# Editing a minibinder against itaconyl-CoA hydratase

The target is itaconyl-CoA hydratase from Pseudomonadota.

Target sequence: MSTGKTCRYYWEDFPVGQVTEFGGITLSEEDIVRFAREFDPQPFHIDAEAAKHSMFGGLIASGWHTCGLAMRMMCDAYLLEAASLGSPGVDNIRWLKPVRPGDTLRVRCVVLEARPLESKPHVGLVRNRWEVLNQHGEEVMQMEGYGMFKRRKG

Starting binder sequence: MSAAERELLARRARSRLLFAASQYFSRNSPRTKEIARDALEELKENAGGGPNAPKRERIIRRLEALLSSGDTSEATRRELLRVVRELYQ

Computed backbone of the complex, before any changes:
Amino acid sequence: MSTGKTCRYYWEDFPVGQVTEFGGITLSEEDIVRFAREFDPQPFHIDAEAAKHSMFGGLIASGWHTCGLAMRMMCDAYLLEAASLGSPGVDNIRWLKPVRPGDTLRVRCVVLEARPLESKPHVGLVRNRWEVLNQHGEEVMQMEGYGMFKRRKG
Amino acid sequence: MSAAERELLARRARSRLLFAASQYFSRNSPRTKEIARDALEELKENAGGGPNAPKRERIIRRLEALLSSGDTSEATRRELLRVVRELYQ
């Protein structure tokens, strides 16, 4: 990545109150099992028969898989073209509904806070709430966090 | 390019278009409109055939008309976002 290149998005492109949408990733059973075998191999994430007898009634994706998909959807939509400087973390993660084979996920993102850093005049902070929705418009996960971006007039 | 690679690029283009259109609706700036136009061109370059091609082509033509218009009203920006959402139906 060339830090000298003009990016499409800078801190000024994320004003407080902005609502955006993006994503559209469909999960297969194979995707769910592959992730879970590596990162979260609980039976109801890797074994469809065992999952039928669980409280979920069938195979579901790991909640951590959904977090990774949200990150991928952000990258596909804007982060790879943004002057991103990373993030100190995410918080308030809530897994609200099961995610199942065949579900299509997208993100609705609300900018909650946007302010420049006093100590670094060329950097701004953006706090977002990311709401992950399924194909029925139901919220399956949400999280909040800060991102850091270069300012355009910096 | 394989069919799988082309589908991945088309998926990414749709997501970029949805993001840019929603940003343009929220912000109404020449820059966000231009980003939406660029994302639409990326979708056109990578959209394949398949059973949904006629529907997708009709949607793309409508999007082109909306983005080439000089009309920056909220009503037009809202219509653009609504039409982009049809790509997910």
């Amino acid at each position: 990545m060339s830090t000298g290149k003009t990016c499409r998005y800078y801190w000024e492109d994320f004003p407080v109150g902005q609502v955006t949408e993006f994503g559209g990733i469909t999960l297969s059973e194979e995707d769910i099992v592959r992730f879970a075998r590596e990162f979260d191999p609980q039976p109801f994430h890797i074994d469809a028969e065992a999952a039928k007898h669980s409280m979920f009634g069938g195979l579901i994706a790991s909640g951590w898989h959904t977090c990774g998909l949200a990150m991928r959807m952000m990258c596909d939509a804007y982060l790879l073209e943004a002057a991103s400087l990373g993030s100190p973390g995410v918080d308030n993660i809530r897994w609200l509904k099961p995610v199942r084979p065949g579900d299509t996920l997208r993100v609705r993102c609300v900018v909650l806070e946007a302010r420049p850093l006093e100590s670094k005049p060329h950097v701004g902070l953006v706090r977002n709430r990311w709401e992950v929705l399924n194909q029925h418009g139901e919220e399956v996960m949400q999280m909040e966090g800060y991102g850091m971006f270069k300012r355009r007039k910096g | 390019m394989s069919a799988a690679e082309r589908e991945l690029l088309a998926r990414r283009a749709r997501s970029r278009l949805l993001f840019a259109a929603s940003q343009y609706f929220s912000r109404n700036s020449p820059r966000t409109k231009e980003i939406a136009r660029d994302a639409l061109e990326e979708l056109k370059e990578n959209a394949g055939g398949g059973p949904n091609a006629p529907k997708r082509e009709r949607i793309i033509r409508r999007l082109e008309a909306l983005l080439s218009s000089g009309d920056t009203s909220e009503a037009t920006r809202r219509e653009l976002l609504r039409v982009v959402r049809e790509l997910y139906q």

All structures and outcomes here are computed predictions, and none has been checked by experiment.

1. The first edit is S15Y, in binder helix 1, where the serine lies against target G23 and hydrogen-bonds to its backbone. The variant ranks far worse than the starting design, which remains the current lead. No reliable binding arrangement emerges, probably because a tyrosine ring cannot fit so close to the target backbone.

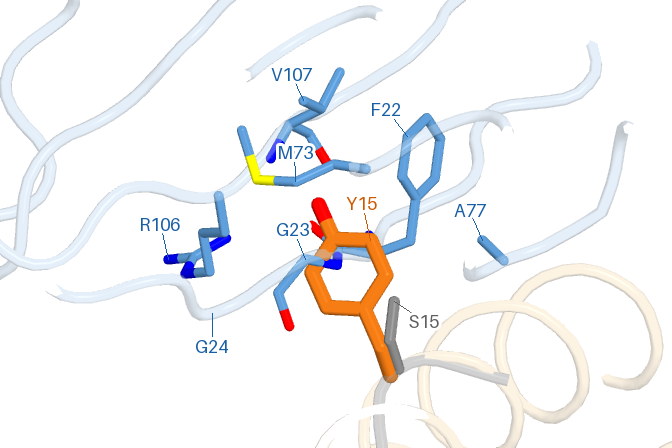
S15Y overlaid on the earlier pose near target F22, G23 and M73, with the old side chain gray, the new one orange and target residues blue. Dashes in these pictures mark polar contacts in a single prediction; some don't hold up in repeat predictions, and the text doesn't count them.

2. R11Y replaces a helix 1 arginine that rests on target I25 near the like-charged target R72. The edit is predicted to destabilize the complex severely. The binder can no longer be placed with confidence, suggesting that a rigid ring fits poorly where a flexible chain sat.

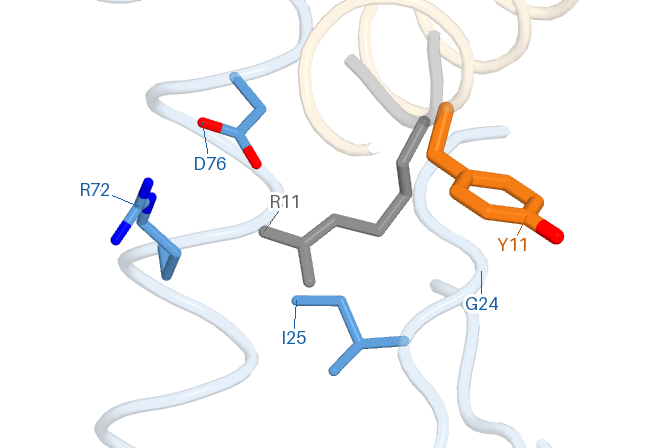
R11Y overlaid on the earlier pose beside target I25, R72 and D76.

3. Q23K changes a helix 1 glutamine that hydrogen-bonds to target Q18 and the backbone of target D13. This variant is far inferior by the score, and its placement is uncertain. Glutamine both donates and accepts hydrogen bonds, whereas lysine only donates, which may explain the loss.

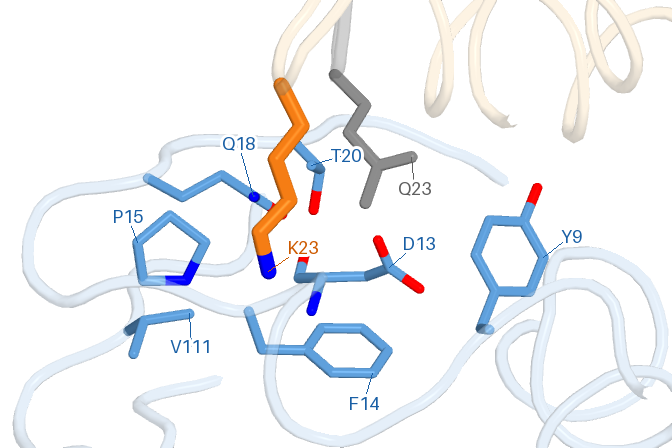
Q23K overlaid on the earlier pose among target D13, Q18 and T20.

4. R11A trims away the arginine that touches target I25 near target R72. The variant ranks better and becomes the current lead. Alanine makes no lasting target contact, while binder S26 now touches target Q18 and binder E42 comes near the like-charged target E81. In this setting, relief from repulsion by R72 plausibly outweighs the lost packing.

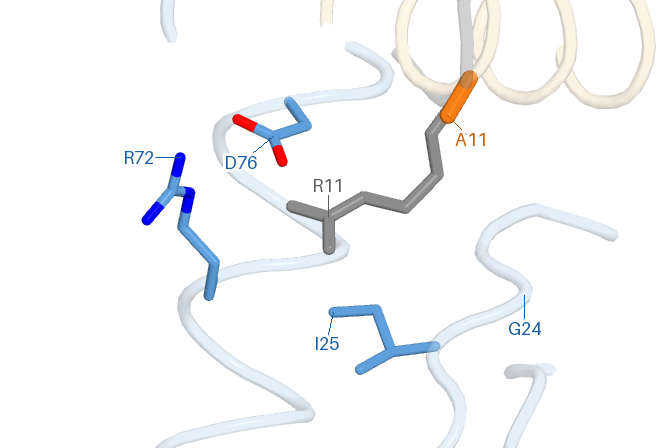
R11A beside target I25, R72 and D76.

5. L18N, R27L and R31Y come together. Binder L18 in helix 1 contacts target E21 and F22, while R27 in the following loop and R31 in helix 2 both form salt bridges with target D13. The variant underperforms badly in silico and has no dependable pose. Lost hydrophobic packing or lost charge pairing could be responsible.

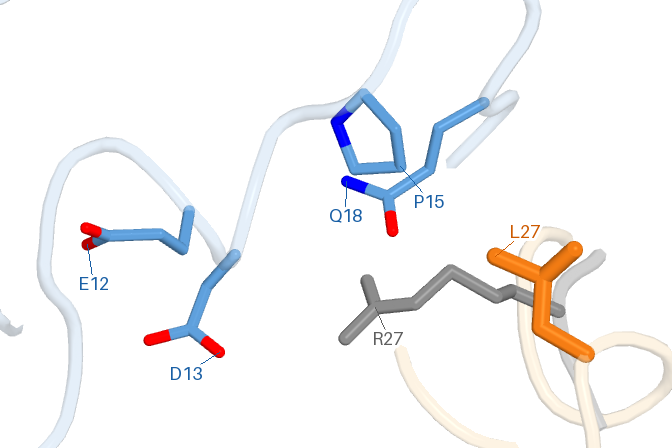
R27L overlaid on the earlier pose near target D13 and P15.

6. R31Y, I35Y and E42L all alter helix 2. Binder R31 pairs with target D13 and hydrogen-bonds to the backbone of target R8, I35 leans on target R8 and Y9, and E42 lies near target E81. The set is expected to reduce affinity sharply, and no clear docking emerges. Any relief from removing the acid seems outweighed, perhaps by the lost salt bridge or crowding from two rings.

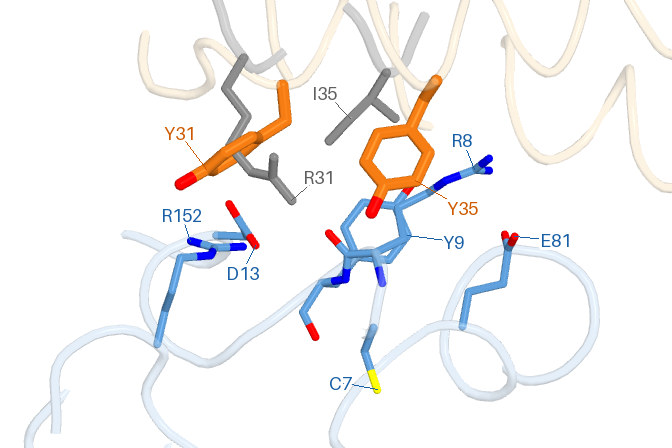
R31Y and I35Y overlaid on the earlier pose near target R8, Y9 and D13.

7. Next come S26A, R37E and P54A. Binder S26 touches target Q18 and hydrogen-bonds to the backbone of target V19; R37 in helix 2 and P54 in helix 3 have no persistent partner on the target. The variant ranks far worse, with its position unresolved. The missing serine hydroxyl is one candidate cause, but effects on the binder's own fold are also possible.

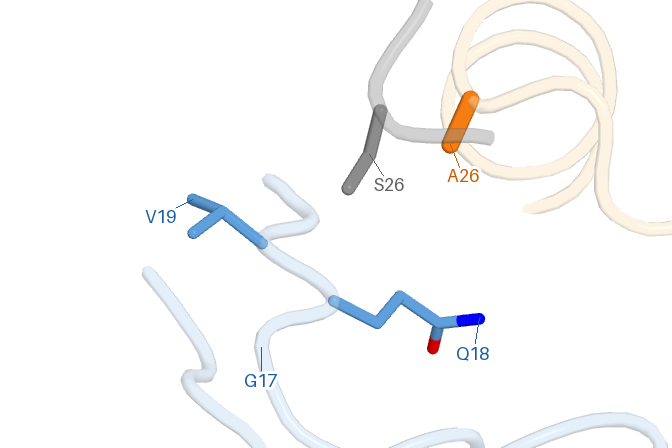
S26A beside target G17, Q18 and V19.

8. R27Q, R31A and Y88H replace both arginines that pair with target D13, plus a helix 4 tyrosine that hydrogen-bonds to the backbone of target G23. By the score, the result is far inferior. No trustworthy pose is found, possibly because D13 loses both positive partners, although Y88H may contribute.

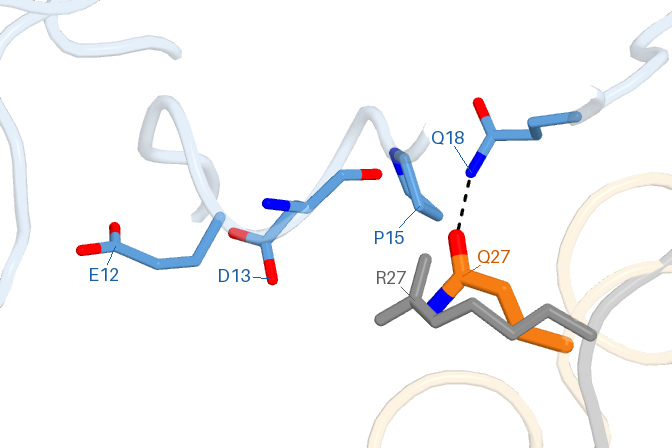
R27Q near target D13, P15 and Q18.

9. R12K, F19N and R27N are combined. Binder R12 touches target D76, and R27 pairs with target D13. Binder F19, in helix 1, nestles among target Y9, T20, F22, A77 and Y78. The edits are predicted to destabilize the complex greatly and leave its geometry uncertain. A small amide probably cannot fill that largely hydrophobic site, though F19N is not tested alone.

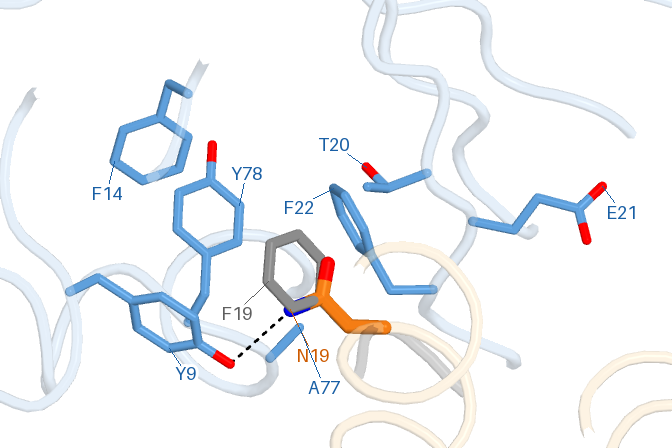
F19N among target Y9, T20, F22, A77 and Y78.

10. Q23A, S26R and R31Q change binder residues that hydrogen-bond to the target backbone at D13, V19 and R8, respectively. In silico, the variant underperforms by a wide margin and finds no settled position. Bonds to a backbone demand precise reach, which these replacements may lack.

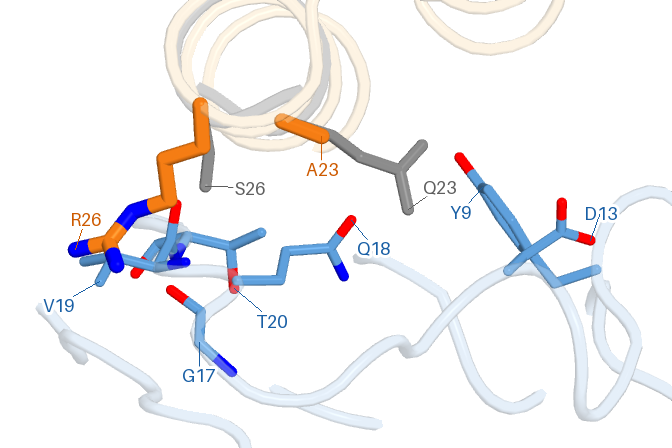
Q23A and S26R overlaid on the earlier pose near target D13, Q18 and V19.

11. S26Y, R27K and R31Y replace the serine bonded to target V19 and the arginines paired with target D13. The variant ranks far worse. In a shifted pose, binder Y26 rests on target V19 and Y31 on target R152, while K27 holds no steady contact and Q23 stops packing against target Q18. The new ring contacts appear to be poor substitutes for the polar network, and lysine's charge does not preserve the salt bridge here.

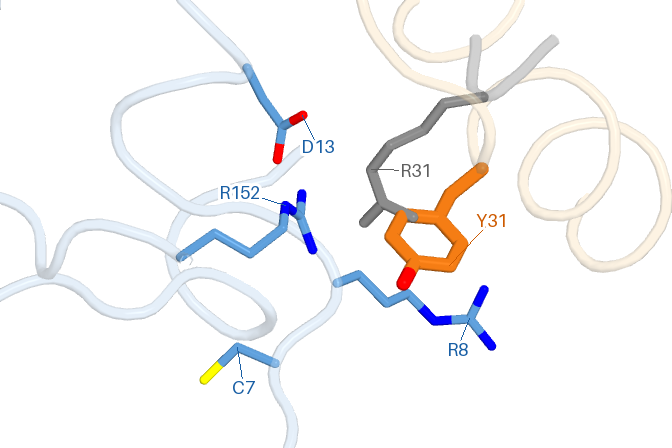
R31Y near target R8, D13 and R152.

12. R27T, R31V and I35E alter the same arginines and the isoleucine lying against target R8 and Y9. These edits are expected to reduce affinity greatly. The model offers no credible pose, perhaps because the salt bridges to target D13 vanish just as a charge enters a packing position.

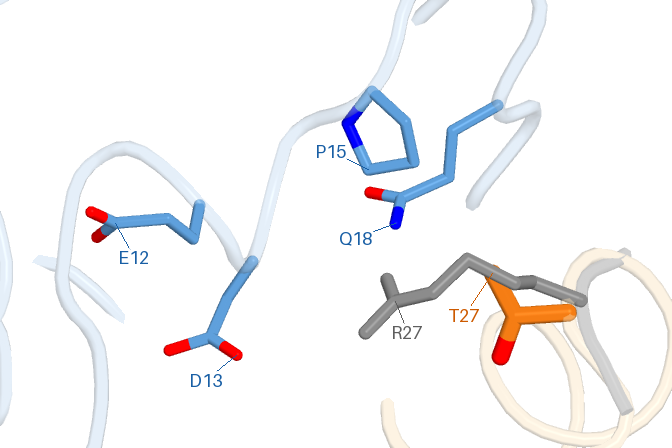
R27T near target D13, P15 and Q18.

13. R16I, S22H and R85H span helices 1 and 4. Binder R16 hydrogen-bonds to the backbone of target D76, S22 to that of target E21, and R85 forms a salt bridge with E21. The variant is far inferior by the score and cannot be docked reliably. Histidine may be too large for the serine's place, but the three effects cannot be separated.

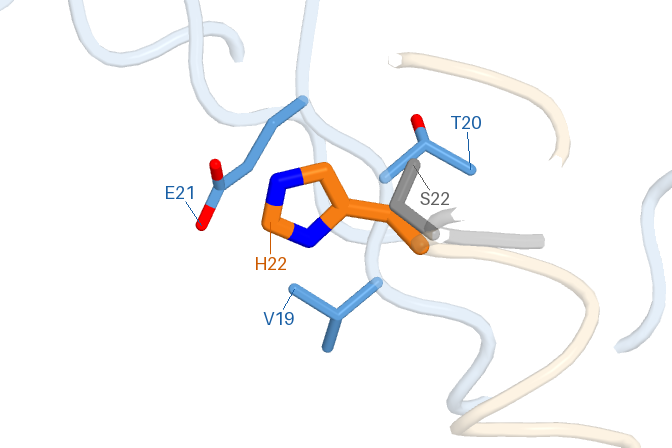
S22H overlaid on the earlier pose beside target V19, T20 and E21.

14. R12A, R16P and F19H all fall in helix 1, where the arginines contact target D76 and the phenylalanine sits among target Y9, F22 and Y78. The combination is predicted to destabilize the complex strongly, and no convincing arrangement appears. Proline likely disrupts the helix, and histidine may be too polar for the aromatic site.

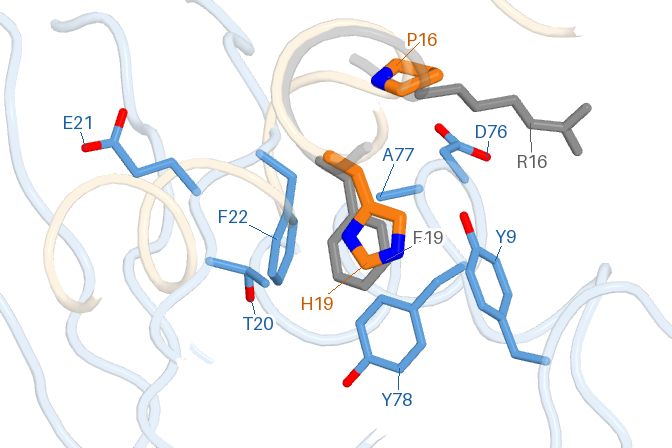
F19H and R16P overlaid on the earlier pose near target F22, D76 and Y78.

15. L18F, D38E and R85E affect three helices. Binder L18 lies on target E21 and F22, D38 only grazes target R8, and R85 pairs with target E21. The variant outperforms the current lead in silico, and all three edits carry forward. Binder F18 keeps leucine's partners and adds target R106, and the longer E38 forms a salt bridge with target R8. The added reach plausibly outweighs two costs: binder E85 now faces the like-charged target E21, and S15 loses its packing against target G23.

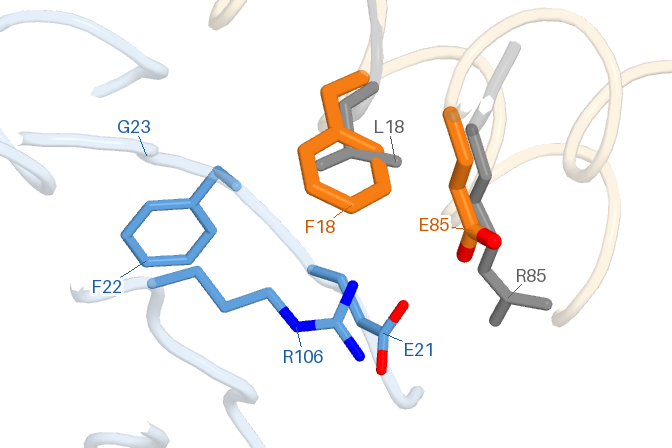
L18F and R85E near target E21, F22 and R106.

16. L8W enlarges a helix 1 leucine that just brushes target R72. The variant ranks worse. Tryptophan does lie against R72, but binder R12 loses both its proximity to that arginine and its salt bridge with target D76. The lost bridge may be worth more than the added packing.

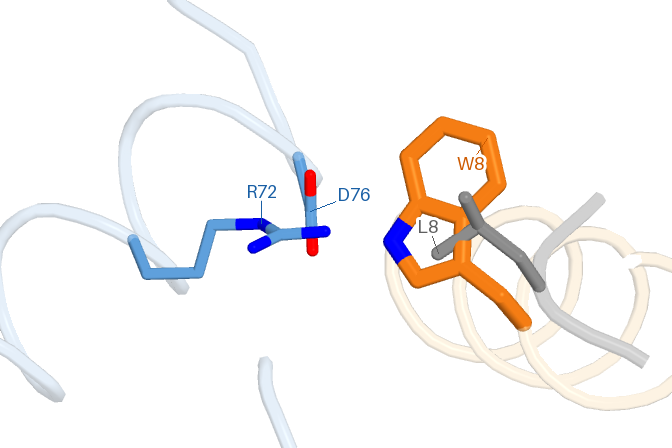
L8W beside target R72 and D76.

17. L8E, A11R and A39S change that same leucine and two alanines, in helices 1 and 2, that lack steady target contacts. The variant is superior by the score and becomes the current lead. Binder E8 forms a salt bridge with target R72, while the restored R11 pairs with target D76 and touches target I25. Binder S39 skims target R8, and R16 gives up its bonds to target D76 and E81 while nearing the like-charged target R8. Binder E8 and R11 each have a like charge nearby too, but together they complement the target's R72 and D76, which may explain why arginine now suits position 11.

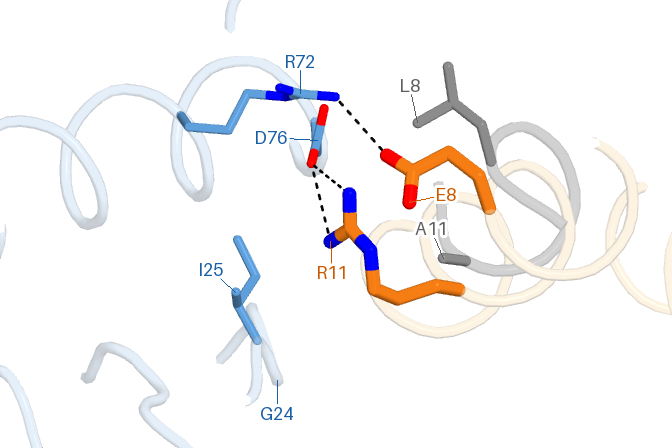
A11R and L8E near target I25, R72 and D76.

18. V84I slightly enlarges a helix 4 residue with no regular target contact. The variant underperforms in silico and is dropped. Isoleucine makes no steady contact either. Elsewhere, binder R11 and R12 lose packing against target I25 and D76, respectively, while binder S15, R16 and S39 gain contacts. These mixed changes do not explain the result.

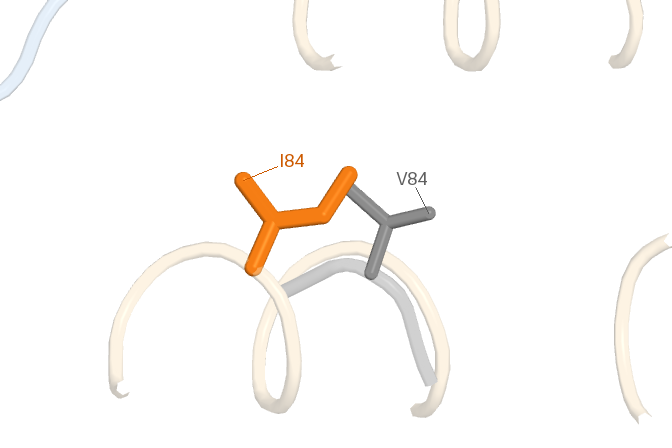
V84I, with no target residue close enough to be drawn.

The best design is variant 17, which ranks far better than the start and has a confidently predicted interface. It carries L8E, L18F, D38E, A39S and R85E, with position 11 back to arginine.

Final binder sequence: MSAAEREELARRARSRLFFAASQYFSRNSPRTKEIARESLEELKENAGGGPNAPKRERIIRRLEALLSSGDTSEATRRELLRVVEELYQ

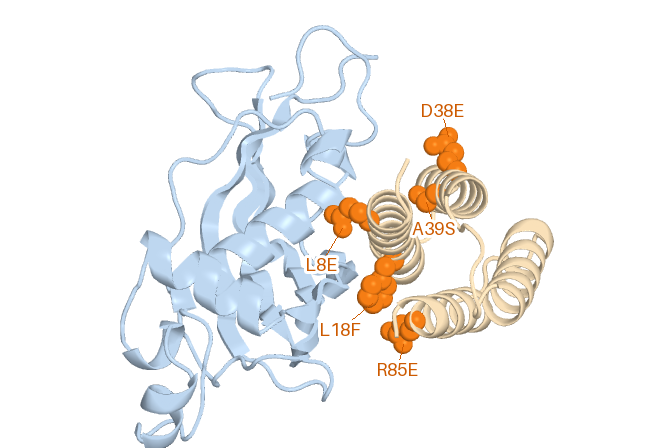
The final complex, with the target pale blue, the binder pale orange and side chains that differ from the start as orange spheres.

The predictions favor an interface carried by binder helix 1, with hydrophobic rings at its center: F19 among target Y9, F22 and Y78, and F18 reaching target R106. Around them, small serines at 15, 22 and 26 and glutamine at 23 hydrogen-bond to the target backbone, as does Y88 from helix 4. At the edges, the favored design sets E8 and R11 opposite target R72 and D76, R27 and R31 by target D13, and I35, E38 and E42 by target R8. Many of these preferences rest on grouped edits and are therefore tentative.

Single edits argue against tyrosine at binder positions 11 and 15, lysine at 23 and, less strongly, tryptophan at 8 and isoleucine at 84. Grouped edits also caution against polar replacements for F19, proline within helix 1, and removing the arginines beside target D13.